Redesigning an antibody Fv against the sulfur carrier protein ThiS

The Fv covered a face of bacterial ThiS made up of hydrophobic strand residues, neighbouring loops with charged side chains, and the glycine-rich C-terminal tail. All structures and changes in binding described here were predicted, not measured.

Target: MVLHINGEARELPLEAASVRELLEHLDLGSKLILVELNREAVDRSSFDEVVVRDGDAIELVQFVGGG

Starting Fv: VH: QVQLQQSGPRLVRPSQTLSLTCAISGDSITSTGYVLSWIRQSPSRGLEWLGRTLYYQKFLNDYAVSVKSRITVNPDTSRNQFTLQLNSVTPEDTALYYCARILILLEDDEDDDEDYWGQGTLVTVSS VL: QSALTQPASVSGSPGQSITISCTGTSSDIGRYDSVNWYQQHPDKAPKVLLYEVSKRASGVSSRFSGSKSGNTASLTISGLQAEDQADYHCSSYADNGETVFGGGTKLTVL

The two are predicted to dock like this:
Amino acid sequence: MVLHINGEARELPLEAASVRELLEHLDLGSKLILVELNREAVDRSSFDEVVVRDGDAIELVQFVGGG
Amino acid sequence: QVQLQQSGPRLVRPSQTLSLTCAISGDSITSTGYVLSWIRQSPSRGLEWLGRTLYYQKFLNDYAVSVKSRITVNPDTSRNQFTLQLNSVTPEDTALYYCARILILLEDDEDDDEDYWGQGTLVTVSS
Amino acid sequence: QSALTQPASVSGSPGQSITISCTGTSSDIGRYDSVNWYQQHPDKAPKVLLYEVSKRASGVSSRFSGSKSGNTASLTISGLQAEDQADYHCSSYADNGETVFGGGTKLTVL
């Protein structure tokens, strides 16, 4: 599938993935990440259920620090 | 200057819900780049992070695994406050509870690197 | 039991340097540059000293410094002073979006 991640098109060898699976594939699964899917924020509690598909636009914002 | 003022009961009976409120002055809880957290402290456990909420288009929550089934953090933009709800409390939930606002988005010219903490609320869970 | 391990107590004399360790795992301190250090005087809320391992918060003396190697972070206080007598806590970001704390260290200035 092709996703638009942070404004750049990226081809992935997956047809669909959960947000959690996408983050694991990008080696971001263990980082503090805010996720926006098609201009809508995704709660971390929903990362296993929310699915990304071909053509989706995704914004990933990595935070520093733990609070 | 940002200030956090806590309120809520000091005594809660086992099996009930503990509810605490943290009111913020000096900035909006919808300001981006900050998390709003609940942290508790006890002699046996030290400091323990319970959960956070942060505003990014909507409020997004993370909770500690140890309390995830019992906790809710509720922001209220009209009162500029956020609450902790902890269900089904036991005496092991007896602790000094703090709310805090913590900066998490740093930019190149950022010079505001302070945390702001509430005054603390000692909550006893007892019959 | 705390997720991060700190010594229960350390002590030093005025003018000396002391170091407090904070040991975690490859899923927290070893993975993230997110270690914070907090100072807490009796009956007060914690106050951040250092964030992102080694960055000093506004108004914090250069006597406080931080580092990490592998899974262990360190807070060093040089030129120890009486007002440094307090509890010191470390924290780190951890996998699954959690924040974890150490058990705390009581510093006594003799």

H: and L: mark the binder's heavy and light chains, and residues without a prefix belong to ThiS. Numbering runs sequentially along each chain rather than following an antibody scheme. Each design was built on the running best, initially the starting Fv.

1. The changes were H:S37L and L:G97W, and predicted affinity was maintained. In CDR-L3, glycine had only grazed R44, whereas tryptophan lay against L32, I33, R44 and F47. H:L37 touched the terminal G67 but gave up serine's hydrogen bond to its backbone. The gain and loss may have cancelled, and neither change was kept.

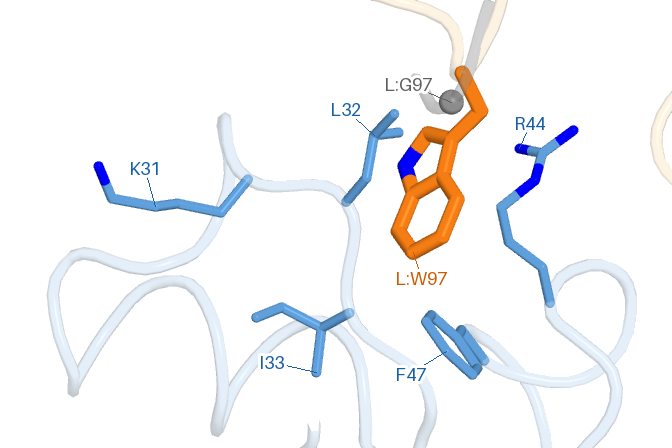
L:G97W near L32, I33, R44 and F47, with the old side chain gray, the new one orange and target residues blue. In every panel, a dashed line is a polar contact in that particular model; only those that persist from model to model count as bonds in the text.

2. As a result of H:V35H, L:Y32F and L:Y93L, predicted affinity decreased. Previously H:V35 had touched G67, L:Y32 had hydrogen-bonded to the S30 backbone, and L:Y93 had covered L32, G65 and G66. The variant could not be placed reliably on ThiS, so its contacts and the responsible change remained unknown. All three were discarded.

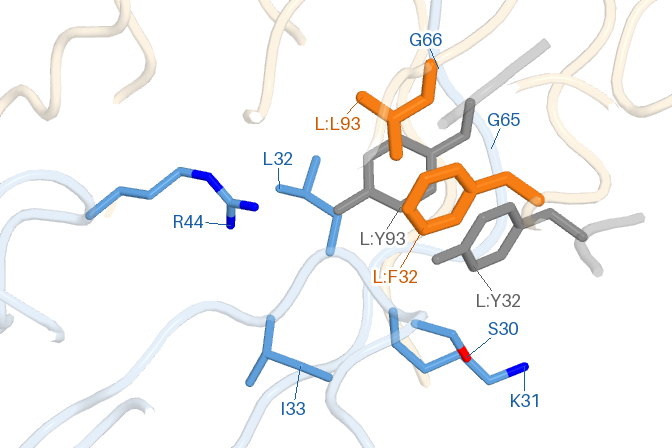
L:Y93L and L:Y32F with S30, K31, L32, G65 and G66.

3. With H:L60V and H:I102V in place, the Fv was predicted to bind worse. H:L60 had rested on A41 and D43, and H:I102 on G67. The shorter valines may have fallen short of those partners, though there was no dependable model of the complex to check. The starting Fv stayed the running best.

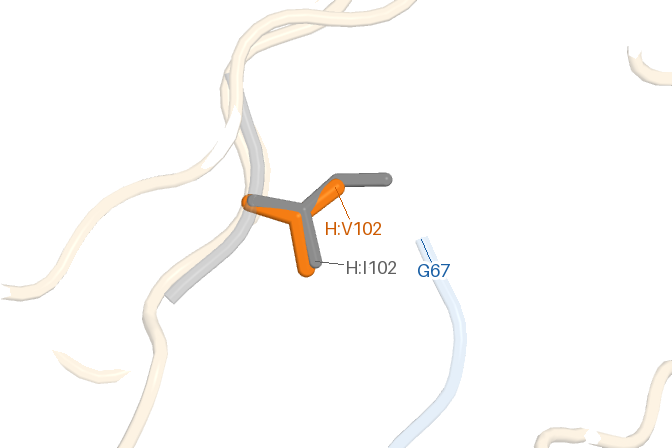
H:I102V beside G67, with the variant overlaid on the earlier pose.

4. Binding was modelled for H:Y56S with L:Y93N, and the pair hurt it. The heavy-chain tyrosine had contacted L34, and the light-chain one L32 and the tail. Small polar residues would plausibly cover these surfaces poorly, but the new binding geometry was uncertain. The pair was dropped.

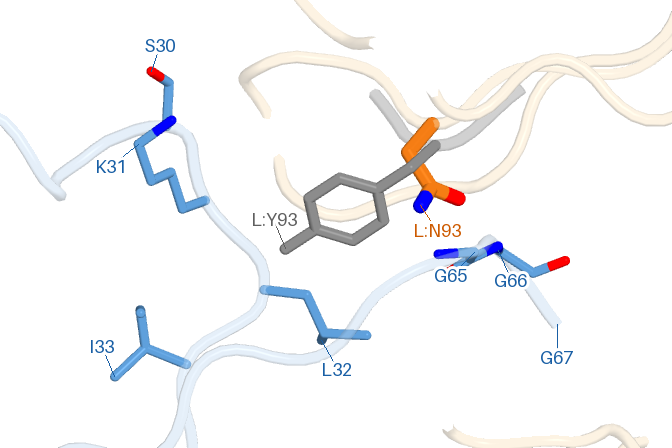
L:Y93N overlaid on the earlier pose, near L32, G65, G66 and G67.

5. The H:Q57K and H:L105K variant was expected to bind about as tightly as the running best. H:K57 formed a salt bridge with E36, replacing glutamine's hydrogen bonds to E36 and the A41 backbone. H:K105 lost leucine's contact with F63 and only brushed V64. A useful charge pair may have been offset by lost hydrophobic packing. Neither change was carried forward.

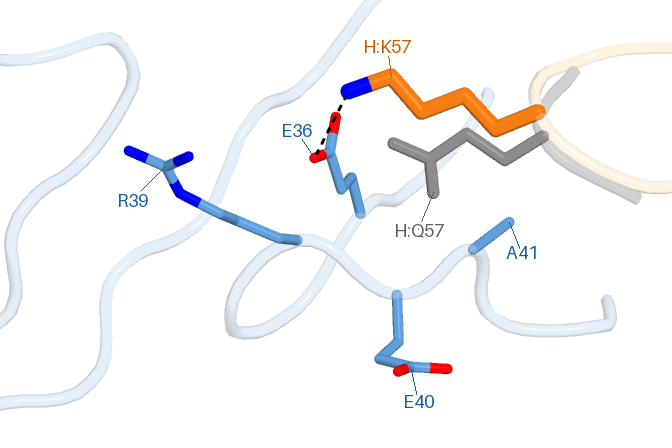
H:Q57K with E36, R39, E40 and A41.

6. Next came H:V35I, H:I104D and L:R31Y, and computed affinity was about unchanged. The larger H:I35 reached F63 as well as G67, while H:D104 left F63, a poor partner for a carboxylate. L:Y31 lost arginine's hydrogen bond to S30 and barely reached R20. The Fv also shifted on the target, blurring individual effects, and the set was not kept.

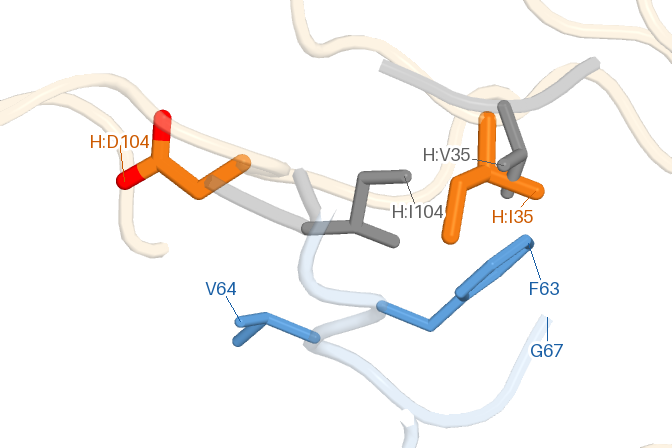
H:V35I and H:I104D near F63, V64 and G67, with the old binder overlaid on the new pose.

7. After L:S34N and L:Y93L, predicted affinity held. Leucine kept tyrosine's contact with L32 but not those with G65 and G66, and L:N34, like the serine before it, made only glancing contacts. Elsewhere, L:Y51 picked up G65 and L:R31 paired with E24, perhaps compensating. The ring at L:93 thus seemed dispensable in this setting, though the running best stayed as it was.

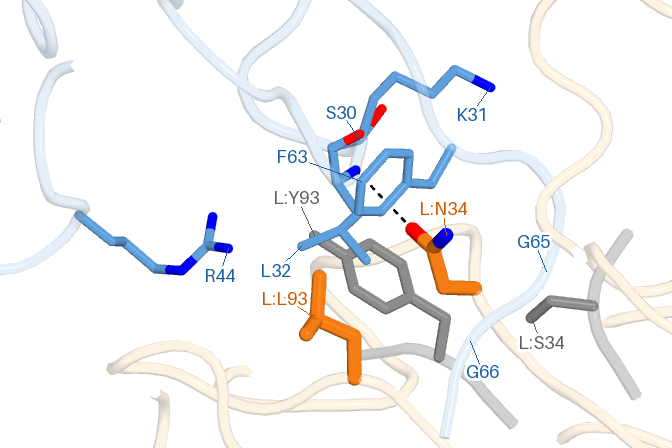
L:Y93L and L:S34N with S30, K31, L32, F63, G65 and G66.

8. With H:L105W, L:R31N and L:Y93M in place, the Fv was modelled as a weaker binder. The original residues had engaged F63, S30, and L32 plus the tail, respectively. Tryptophan may have been too bulky beside F63, but no trustworthy pose emerged to support that explanation over others. The changes were discarded.

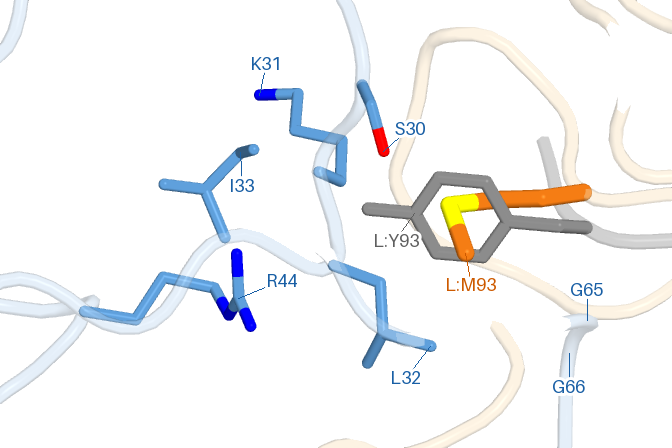
L:Y93M near L32, R44, G65 and G66.

9. Binding was computed for H:K58L with H:I102H, which neither helped nor hurt. H:L58 lost lysine's salt bridge to D43 and hydrogen bond to the A41 backbone, while H:H102 touched G66 in addition to G67. The pose moved, giving L:D33 hydrogen bonds to S30 that possibly made up for the losses. Neither change was retained.

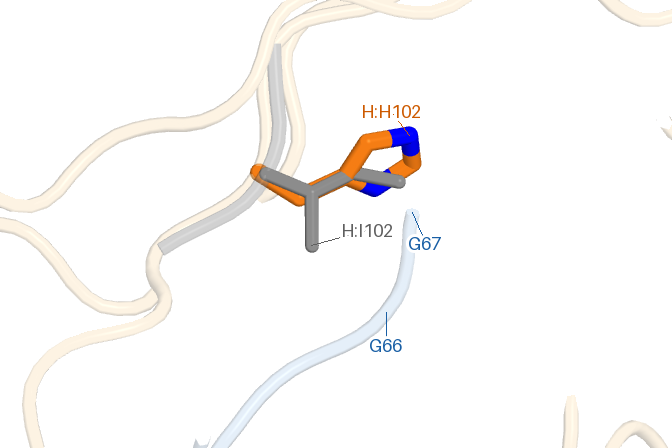
H:I102H beside G66 and G67, with the old binder overlaid on the new pose.

10. The variant carrying H:L54R, L:Y32T and L:S34W was expected to bind more weakly than the running best. H:L54 had sat against L34 and F63, L:Y32 against S30 and K31, and L:S34 just within reach of G65. Charge on a hydrophobic patch, a lost ring or crowding near the tail could each have mattered, but the complex was too uncertain to tell. The set was dropped.

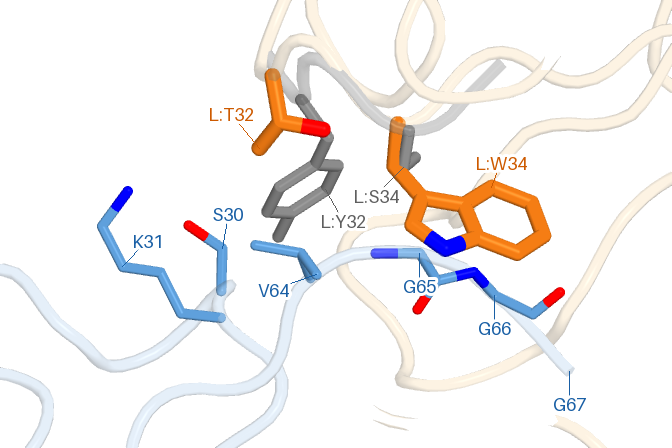
L:S34W and L:Y32T overlaid on the earlier pose, near S30, K31, V64 and G65.

11. The changes were L:R31D, L:S34Y and L:D95S, and predicted affinity stayed level. L:Y34 gained packing against K31, but neither L:D31 nor L:S95 held a steady contact, and the hydrogen bonds from L:31 and L:Y32 to S30 disappeared. It looked like an even trade, and the starting Fv remained the running best.

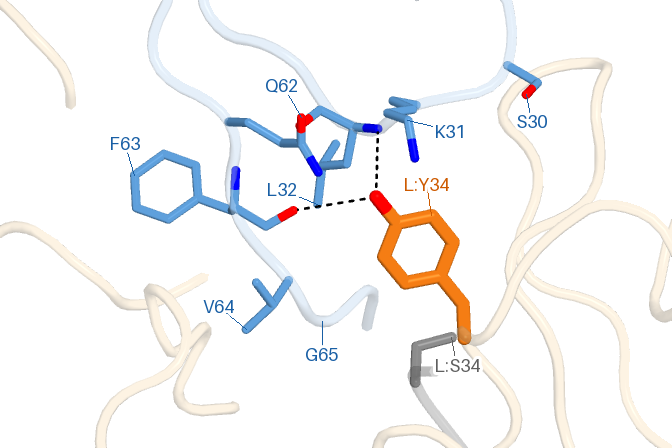
L:S34Y with S30, K31, L32 and G65.

12. As a result of H:L103V, L:D95I and L:G97N, predicted affinity increased greatly. Where glycine had hardly touched R44, L:N97 both packed against it and hydrogen-bonded to it. H:V103 only skimmed V64, and L:I95 had no steady partner. Elsewhere, H:Y56 gained a hydrogen bond to E36 and L:R31 a salt bridge to E24. The asparagine offered the most direct explanation, but it was never tested alone. This design became the running best.

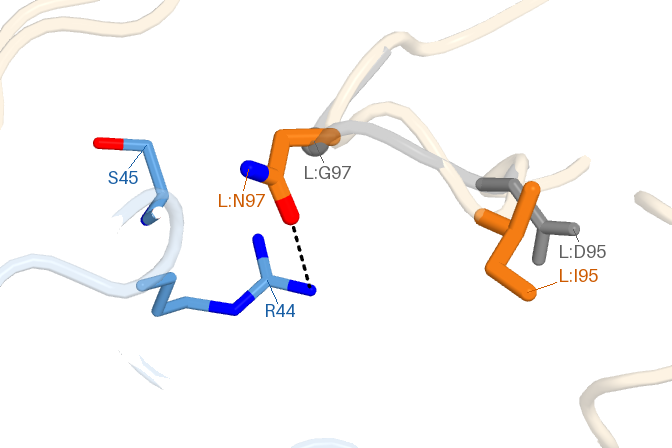
L:G97N and L:D95I with R44 and S45, the old binder overlaid on the new pose.

13. With H:L60W, H:L106M and L:R31T in place, the Fv was predicted to bind far worse. H:L60 had lain against A41 and D43, H:L106 had grazed V64, and L:R31 had paired with E24. Tryptophan may have been too large for its site, and threonine too short to reach E24, but no reliable pose was available to confirm either. None was kept.

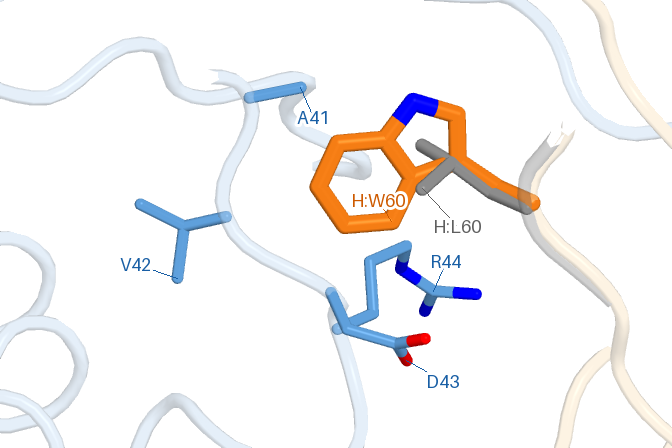
H:L60W overlaid on the earlier pose, beside A41, V42, D43 and R44.

14. Binding was modelled for H:Y56F with H:Q57K, and the pair helped. Phenylalanine gave up tyrosine's hydrogen bond to E36 but extended its packing from L34 and E36 to V35, A41 and V61. H:K57 again traded glutamine's hydrogen bonds for a salt bridge to E36, this time with H:L105 intact. The two plausibly divided the work, the ring covering the strand and lysine satisfying the carboxylate. Both joined the running best.

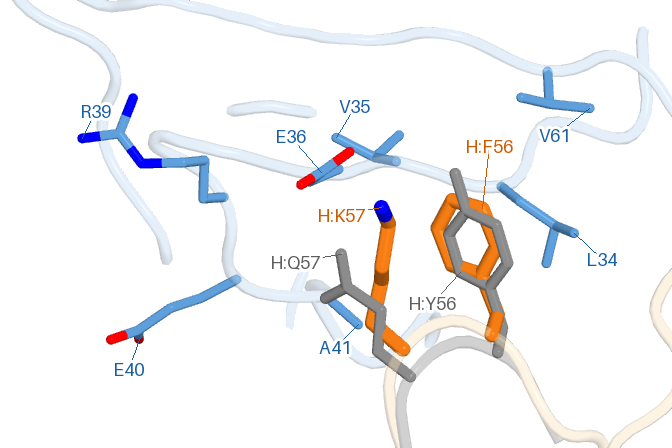
H:Y56F and H:Q57K with L34, V35, E36, A41 and V61.

15. The H:G33A, H:L60F and L:R31Y variant was expected to bind more tightly than the running best. H:F60 spanned A41, V42 and D43, where leucine had by then touched only A41. L:Y31 replaced arginine's salt bridge to E24 with a hydrogen bond and removed a positive charge near R20, which may have eased repulsion. H:A33 made no steady contact, so any contribution from it went unexplained. All three were kept, with no way to divide the credit.

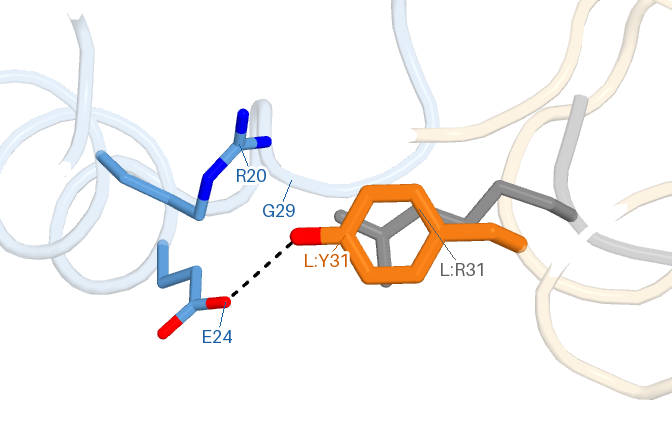
L:R31Y with R20, E24 and G29.

Design 15 was the best overall and was predicted to bind far better than the starting Fv. It carried H:G33A, H:Y56F, H:Q57K, H:L60F, H:L103V, L:R31Y, L:D95I and L:G97N.

Final Fv: VH: QVQLQQSGPRLVRPSQTLSLTCAISGDSITSTAYVLSWIRQSPSRGLEWLGRTLYFKKFFNDYAVSVKSRITVNPDTSRNQFTLQLNSVTPEDTALYYCARIVILLEDDEDDDEDYWGQGTLVTVSS VL: QSALTQPASVSGSPGQSITISCTGTSSDIGYYDSVNWYQQHPDKAPKVLLYEVSKRASGVSSRFSGSKSGNTASLTISGLQAEDQADYHCSSYAINNETVFGGGTKLTVL

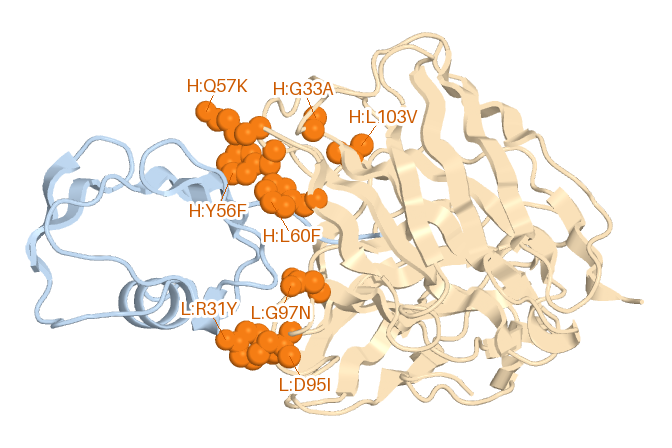
The final complex, with ThiS pale blue, the Fv pale orange and side chains that differ from the start as orange spheres.

Against this face of ThiS, the predictions favored a largely hydrophobic CDR-H2, with leucine at H:54 on L34 and phenylalanines at H:56 and H:60 covering L34 to E36 and A41 to D43. They also favored polar partners for the target's charges: lysine at H:57 for E36, asparagine at L:97 and aspartate at H:62 for R44, and a neutral hydrogen bond donor at L:31 for E24. In the best model, H:I104, H:L105 and H:L106 covered F63 and V64, L:Y32 and L:Y93 covered S30 to L32, and H:S37, H:W49 and H:R52 hydrogen-bonded to the terminal G67.

The predictions disfavored designs containing valine or tryptophan at H:60, small polar residues at both H:56 and L:93, arginine at H:54, or a replacement for L:Y32. Designs that put charge in place of the F63 contacts at H:104 or H:105 gained nothing. Every change was made alongside others, so these preferences remain inferences from combinations.